A binder to this seed-plant EF-hand domain-containing protein must cover a broad hydrophobic surface while accommodating the charged side chains, mostly glutamates, and the exposed loop backbone around it.

Target sequence: MGLTDDQVSSMKEAFNLFDADSDGKIAPSELGILMRSLGGNPTQAQLKAIIAEEKLTAPFDFQRFLDLMGKHLKAEPFDKLLRDAFQVLDKEGTGFIVVKELRHILTSIGEKLEPAEFDEWIREVDVGSDGKIKYEDFIARMVAK

Starting minibinder, 66 residues: SIREIRMLREMDKLLKEIDKVENKMKEEIKKNEKPSDEDIKELKELYRKYIITKFKYYLYKYLFLN

The two are predicted to dock like this:
Amino acid sequence: MGLTDDQVSSMKEAFNLFDADSDGKIAPSELGILMRSLGGNPTQAQLKAIIAEEKLTAPFDFQRFLDLMGKHLKAEPFDKLLRDAFQVLDKEGTGFIVVKELRHILTSIGEKLEPAEFDEWIREVDVGSDGKIKYEDFIARMVAK
Amino acid sequence: SIREIRMLREMDKLLKEIDKVENKMKEEIKKNEKPSDEDIKELKELYRKYIITKFKYYLYKYLFLN
Repeated sequence: MGLTDDQVSSMKEAFNLFDADSDGKIAPSELGILMRSLGGNPTQAQLKAIIAEEKLTAPFDFQRFLDLMGKHLKAEPFDKLLRDAFQVLDKEGTGFIVVKELRHILTSIGEKLEPAEFDEWIREVDVGSDGKIKYEDFIARMVAK
Repeated sequence: SIREIRMLREMDKLLKEIDKVENKMKEEIKKNEKPSDEDIKELKELYRKYIITKFKYYLYKYLFLN
């Protein structure tokens, strides 16, 4: 089964994003980031194996990138991706996340969301009167879109 | 966007650090039959940061790329 038009379009967007000098080529060291931008989750060991199998020693063009993704990209299901994140935050396994705690984590740690960005997102989420999110309901809603 | 690139590069950095700690723990298992408590703690913290960064990346894409 070949790649869909939507998949090819997404791959072109990802390729263009990392083709910094616009020469139509991307370094093999960028393969992992490209795969992750498209929903893959390769380990460092898997990346080394792909690079060795494909003998990827020089910058690759878009057609080679398409071939690599068609052969090696294993996109993680979006619902699993979200659930894993919520479960890491929900240490007690309650099925809920406290909105104030989530806001703090997302606006204060690492590459930060702006508070206004979080506030925009939270308006789309059903927050209970107790200030908590039932995240399985949120995941189902995002997957349906 | 530049923020998307920064988040993806942060994830890549964290995965490389995770790989380094995992390899160190494999050597500790060979030598001492168990990994050190310090490396276990570091691995858990790195994984937590990675998952939070990945979650932020996908929320960002949902908010601004849909």

All structures and binding effects described here are inferred by computation, not measured.

In the starting model, the binder's first helix lies across target Leu17, Phe18 and Ile33 and forms salt bridges nearby. Its second helix presents Ile51, Ile52, Phe55 and Leu59 to a surface that includes target Ala85, Val88, Ile105, Leu106 and Trp121. Each variant is built on the parent sequence, meaning the best design up to that point, and is compared with it. All mutations are in the binder.

## Variant 1: Arg6Tyr + Tyr62Val

Predicted binding by the Arg6Tyr + Tyr62Val variant trails that of the parent sequence. In the parent, Arg6 on the first helix rests against target Glu111, and Tyr62 on the second meets target Met142. The variant cannot be placed reliably on the target, so its contacts offer no explanation.

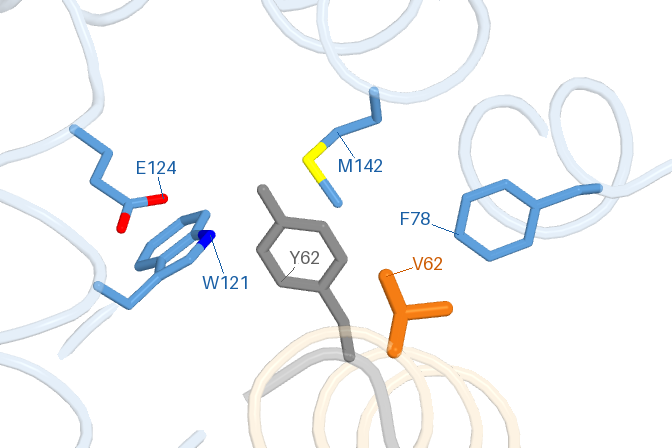
Tyr62Val near target Phe78, Trp121, Glu124 and Met142, with the old side chain gray, the new one orange and target residues blue. Dashes in these pictures mark polar contacts in a single prediction; the description keeps to bonds found in a majority of the models.

## Variant 2: Arg9Val + Leu59Lys

The binder with Arg9Val + Leu59Lys is a weaker predicted hit than the parent sequence. Again, no dependable binding arrangement emerges. Valine cannot reproduce the salt bridge from Arg9 to target Glu30, and lysine puts a charge where Leu59 lies against target Trp121. Either change could account for the loss.

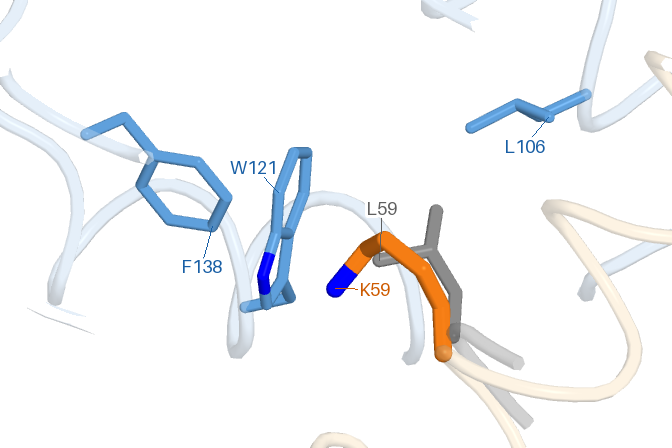
Leu59Lys beside target Leu106, Trp121 and Phe138.

## Variant 3: Tyr58Arg + Leu63Tyr

Introducing Tyr58Arg + Leu63Tyr into the second helix raises predicted affinity, and both mutations are carried forward. Arg58 keeps the contact with target Leu81, while Tyr63 loses the leucine's hold on target Trp121. Binder Phe55 now reaches that tryptophan and Ile51 reaches target Asp84, although Tyr62 leaves target Met142. Arginine may suit the acidic surroundings, but neither mutation can be credited alone.

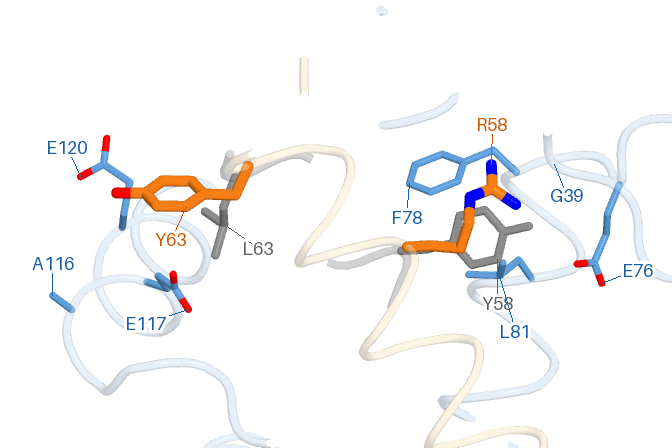
Tyr58Arg + Leu63Tyr with target Glu76, Phe78, Leu81, Glu117 and Glu120.

## Variant 4: Arg48Leu + Arg58Phe

For Arg48Leu + Arg58Phe, the computed consequence is that binding worsens. Arg48 sits against target Val88, whereas Leu48 only grazes it, though the change removes a positive charge near target Lys91. Phe58 adds target Leu82 and Met142 to the Leu81 contact, but binder Glu4, Ile51 and Ile52 each lose packing. The added hydrophobic contact apparently does not offset these losses.

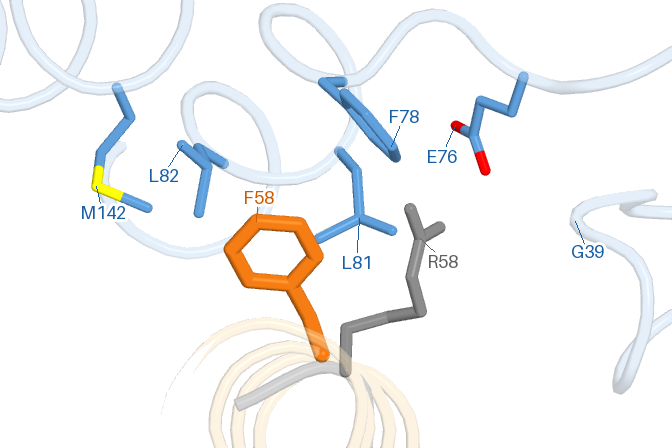
Arg58Phe with target Glu76, Phe78, Leu81, Leu82 and Met142.

## Variant 5: Asp19Ser + Leu59Ile

When Asp19Ser + Leu59Ile is applied, predicted binding persists essentially unchanged, and the parent sequence is retained. Ser19 on the first helix touches target Gln44 as the aspartate does. Ile59 stays against target Trp121 and also reaches target Leu113, suggesting that another aliphatic side chain of the same size can serve here.

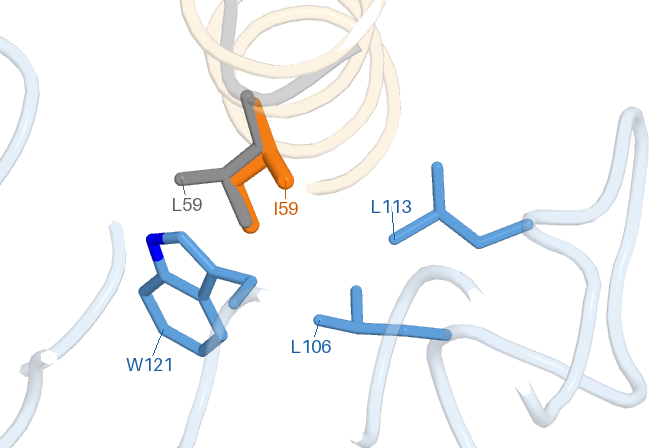
Leu59Ile among target Leu106, Leu113 and Trp121.

## Variant 6: Arg3Lys + Lys56Ser

Arg3Lys + Lys56Ser makes no appreciable difference to modelled binding, and the pair is not kept. Lys3 preserves the salt bridge to target Glu117 and the hydrogen bond to the backbone of target Lys112. Ser56 gives up the lysine's hydrogen bonds to the backbone of target Ile109 and Glu111, along with most of its packing. New contacts from binder Glu10, Tyr60 and Tyr62 may compensate.

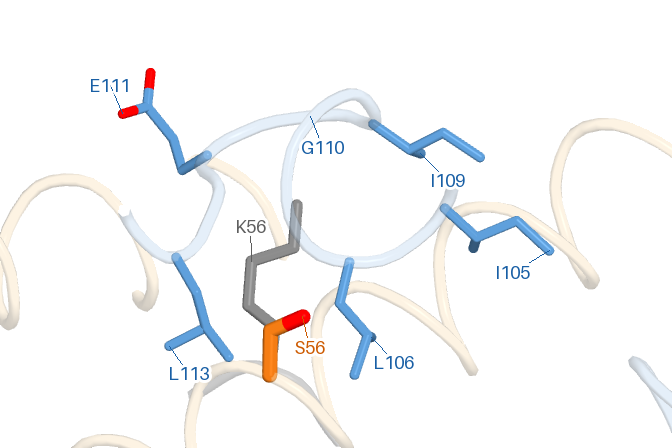
Lys56Ser with target Leu106, Ile109, Glu111 and Leu113.

## Variant 7: Lys54Arg + Tyr62Lys

Predicted binding by the Lys54Arg + Tyr62Lys variant surpasses that of the parent sequence, and both mutations are adopted. Arg54 retains the salt bridge to target Glu76, meets target Asn41 and adds hydrogen bonds to the backbone of target Gly39 and Gly40. Its broad guanidinium group plausibly engages this loop better than lysine's amine can. Lys62 rests on target Phe78 where the tyrosine has no stable partner, and binder Arg58 gains a salt bridge to target Glu76. The individual contributions are not resolved.

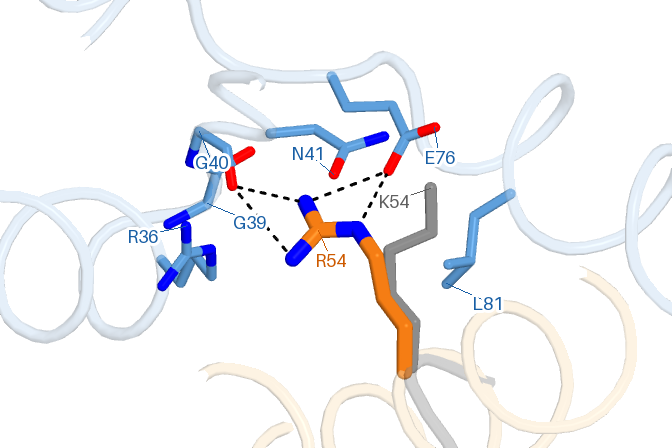
Lys54Arg with target Gly39, Gly40, Asn41, Glu76 and Leu81.

## Variant 8: Lys16Phe + Phe55Leu

The binder with Lys16Phe + Phe55Leu is predicted to be a hit comparable to the parent sequence, which stays in place. Position 16 loses only a glancing contact with target Gln44. Phe55 spans target Leu82, Ala85, Phe86, Leu106 and Trp121, of which Leu55 keeps Ala85 and Leu106. A smaller hydrophobic residue thus appears adequate in this pocket.

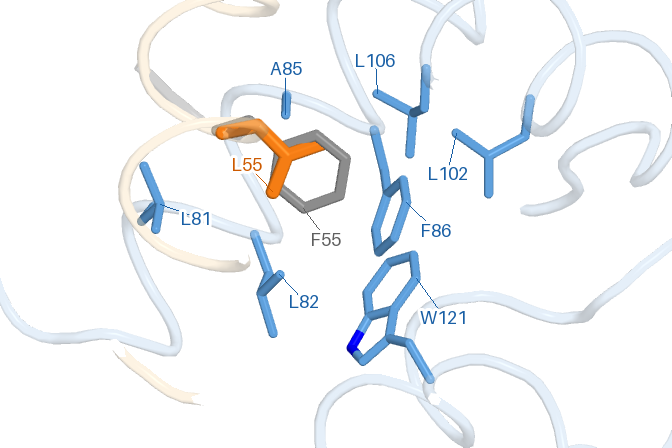
Phe55Leu among target Leu82, Ala85, Phe86, Leu106 and Trp121.

## Variant 9: Glu4Leu + Asp12Leu

Introducing Glu4Leu + Asp12Leu into the first helix lowers computed affinity. Glu4 only brushes target Leu17, and Leu4 finds no lasting partner. Leu12 lies against target Phe18 and Ile33 but forfeits the aspartate's salt bridge to target Arg36, while binder Ile5 and Leu8 lose some packing. That salt bridge may help position the helix.

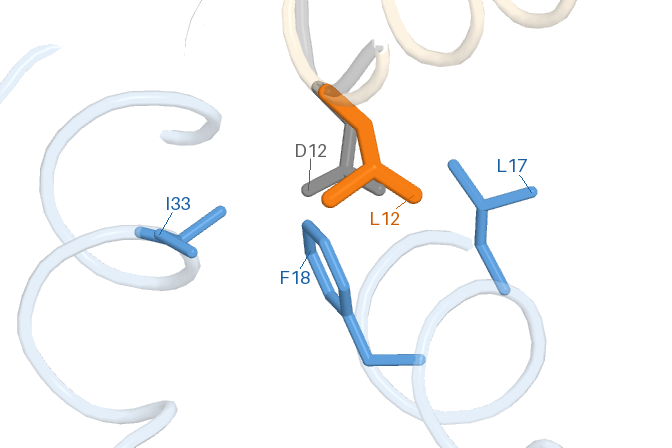
Asp12Leu near target Leu17, Phe18 and Ile33, with the old binder overlaid on the new pose.

## Variant 10: Leu8Pro + Ile52Pro

For Leu8Pro + Ile52Pro, the predicted consequence is that binding worsens greatly. Pro8 keeps the leucine's contacts with target Phe18 and Ile33 but not those with target Arg36 and Ser37. Ile52 fits against target Leu89 and Ile105, whereas Pro52 scarcely reaches the surface. Proline lacks the amide hydrogen needed for helical hydrogen bonding, so placing one in each helix probably destabilizes the scaffold too.

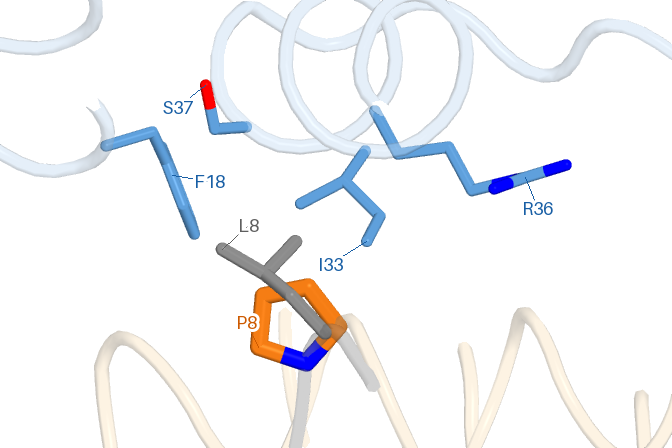
Leu8Pro with target Phe18, Ile33, Arg36 and Ser37.

## Variant 11: Leu15Lys + Phe55Gln

When Leu15Lys + Phe55Gln is applied, binding is expected to weaken sharply. No reliable model of the complex results, so interpretation rests on the parent sequence. Lysine brings a like charge to where Leu15 meets target Arg36, and glutamine puts a polar amide in the hydrophobic pocket occupied by Phe55. Because leucine is tolerated at position 55, polarity is a likelier problem there than loss of the ring, though both mutations may contribute.

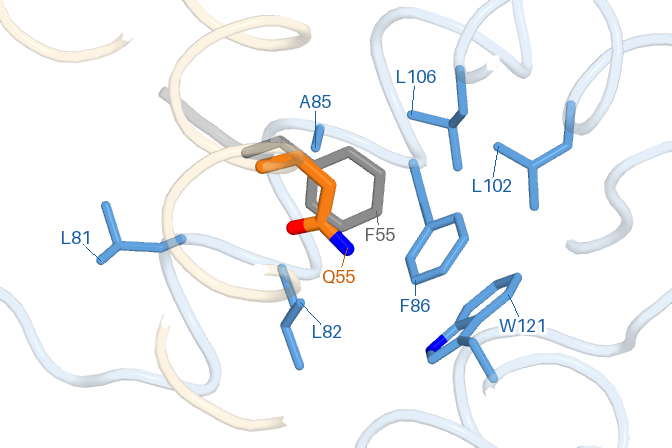
Phe55Gln among target Leu82, Ala85, Phe86, Leu106 and Trp121.

## Variant 12: Asp12Gln + Lys56Tyr

Asp12Gln + Lys56Tyr makes predicted binding weaker. Tyr56 loses the lysine's hydrogen bond to target Ile109 but lies along target Glu111, Lys112 and Leu113, bonding to their backbone. Gln12 loses the salt bridge to target Arg36 and only skims the surface. As in variant 9, removing Asp12 accompanies a decline, which suggests a role for its charge without isolating it.

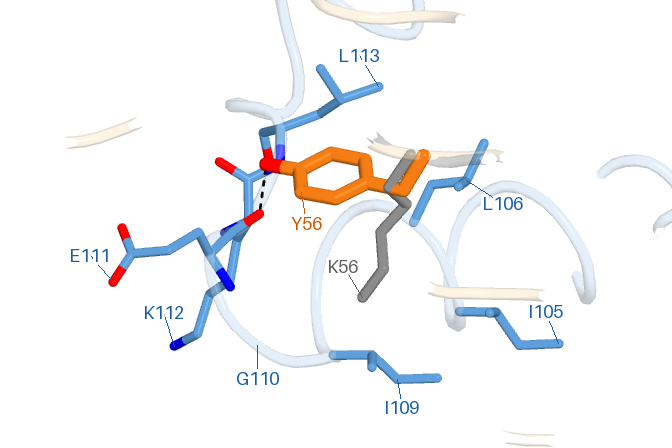
Lys56Tyr with target Leu106, Ile109, Glu111, Lys112 and Leu113.

## Variant 13: Arg3Lys + Leu15Ala

Computed binding by the Arg3Lys + Leu15Ala variant exceeds that of the parent sequence, and both mutations are carried forward. Lys3 reproduces the arginine's interactions with target Lys112 and Glu117. Ala15 touches target Gln44 instead of target Arg36, which now meets binder Met11 and hydrogen-bonds to binder Tyr50. Trimming the leucine may make room for this arrangement. Arg3Lys also occurs in the neutral variant 6, but neither mutation is tested alone.

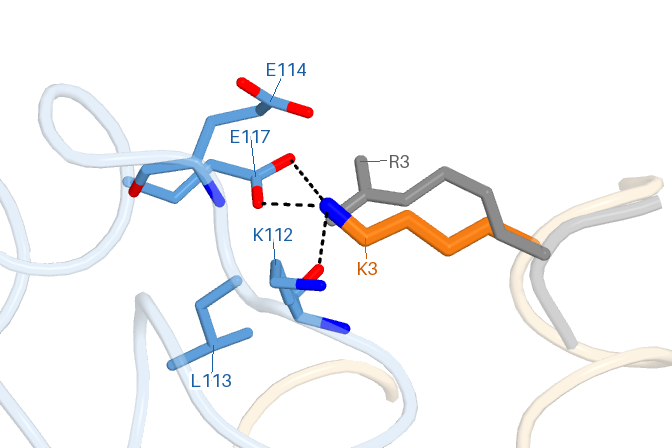
Arg3Lys with target Lys112, Leu113, Glu114 and Glu117.

## Variant 14: Lys16Ile + Arg58His

The binder with Lys16Ile + Arg58His is a predicted hit on a par with the parent sequence and does not replace it. Ile16 makes looser contact with target Gln44 than the lysine does. His58 stays on target Leu81 and exchanges contact with target Phe78 for a hydrogen bond to the backbone of target Arg36, apparently an even trade.

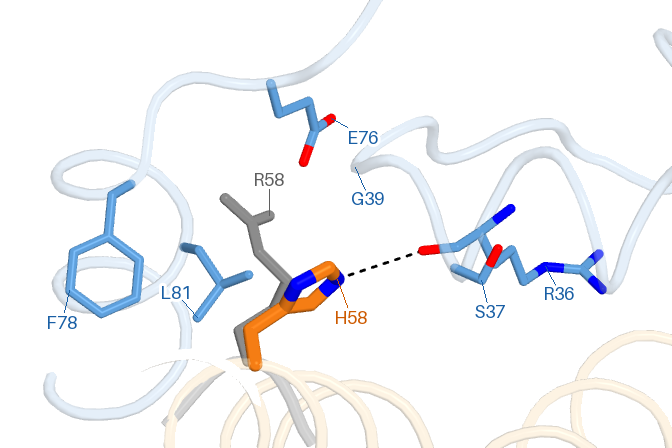
Arg58His with target Arg36, Glu76, Phe78 and Leu81.

## Variant 15: Asp19Leu + Tyr50Ser

Introducing Asp19Leu + Tyr50Ser lowers the binder's predicted affinity. Leu19 maintains the contact with target Gln44, but Ser50 on the second helix loses the tyrosine's hydrogen bonds to target Arg36 and Asn41. Serine's shorter reach is a plausible cause, although a cost from leucine at position 19 cannot be excluded.

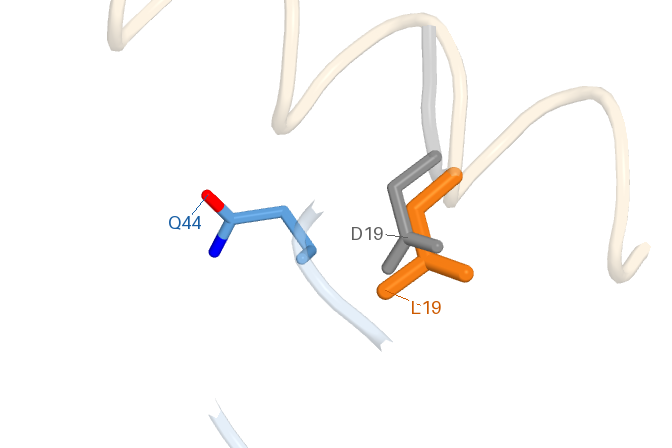
Asp19Leu beside target Gln44.

## Variant 16: Ile52Glu + Leu59Ile

For Ile52Glu + Leu59Ile, the modelled consequence is that binding holds, and the parent sequence is retained. Glu52 keeps the contact with target Ile105 but loses target Leu89, while Ile59 again lies against target Trp121. Glutamate's methylene groups may supply enough packing, and binder Phe55 and Tyr63 gain contacts with target Leu102 and Phe78, respectively.

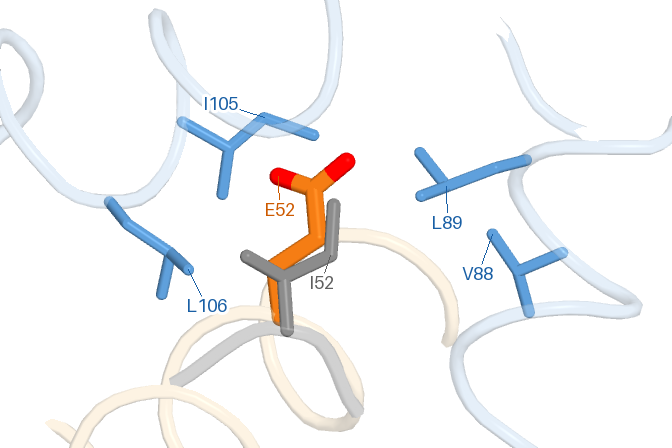
Ile52Glu with target Val88, Leu89, Ile105 and Leu106.

## The resulting design

The best design is variant 13, which carries Arg3Lys + Leu15Ala + Lys54Arg + Tyr58Arg + Tyr62Lys + Leu63Tyr relative to the start. Its predicted binding is far better than that of the starting design, and its interface is modelled with confidence.

Final sequence: SIKEIRMLREMDKLAKEIDKVENKMKEEIKKNEKPSDEDIKELKELYRKYIITRFKYRLYKKYFLN

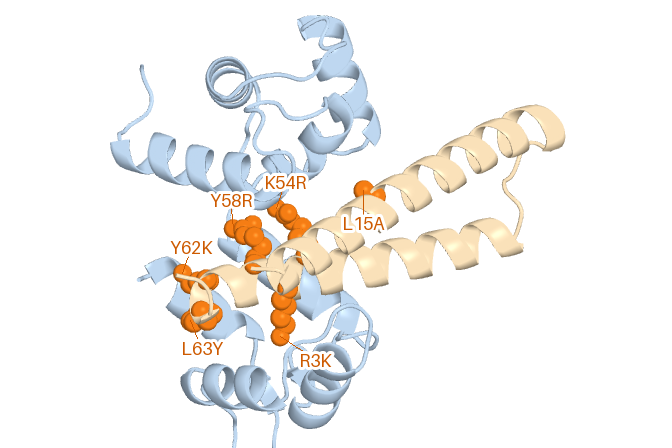
The whole final complex, with the target pale blue, the binder pale orange and side chains that differ from the start as orange spheres.

## What the predictions favor

Because the mutations come in pairs, preferences at single positions are inferences. The predictions favor a hydrophobic center: Leu8 against target Phe18 and Ile33, phenylalanine or leucine at position 55 against target Ala85 and Leu106, and leucine or isoleucine at 59 against target Trp121.

Around that center, they favor polar side chains with the charge and reach to meet specific partners. These are lysine or arginine at position 3 for target Glu117, Asp12 and Tyr50 for target Arg36, Arg54 for target Glu76 and the Gly39 to Asn41 loop, and possibly Arg9 for target Glu30. Alanine suits binder position 15, arginine or histidine suits 58, and lysine suits 62. Positions 16, 19, 52 and 56 accept some substitutions.

The changes to avoid are proline within either helix, polar or charged residues at 55 and 59, a positive charge at 15, and trading polar interactions at the rim for hydrophobic bulk.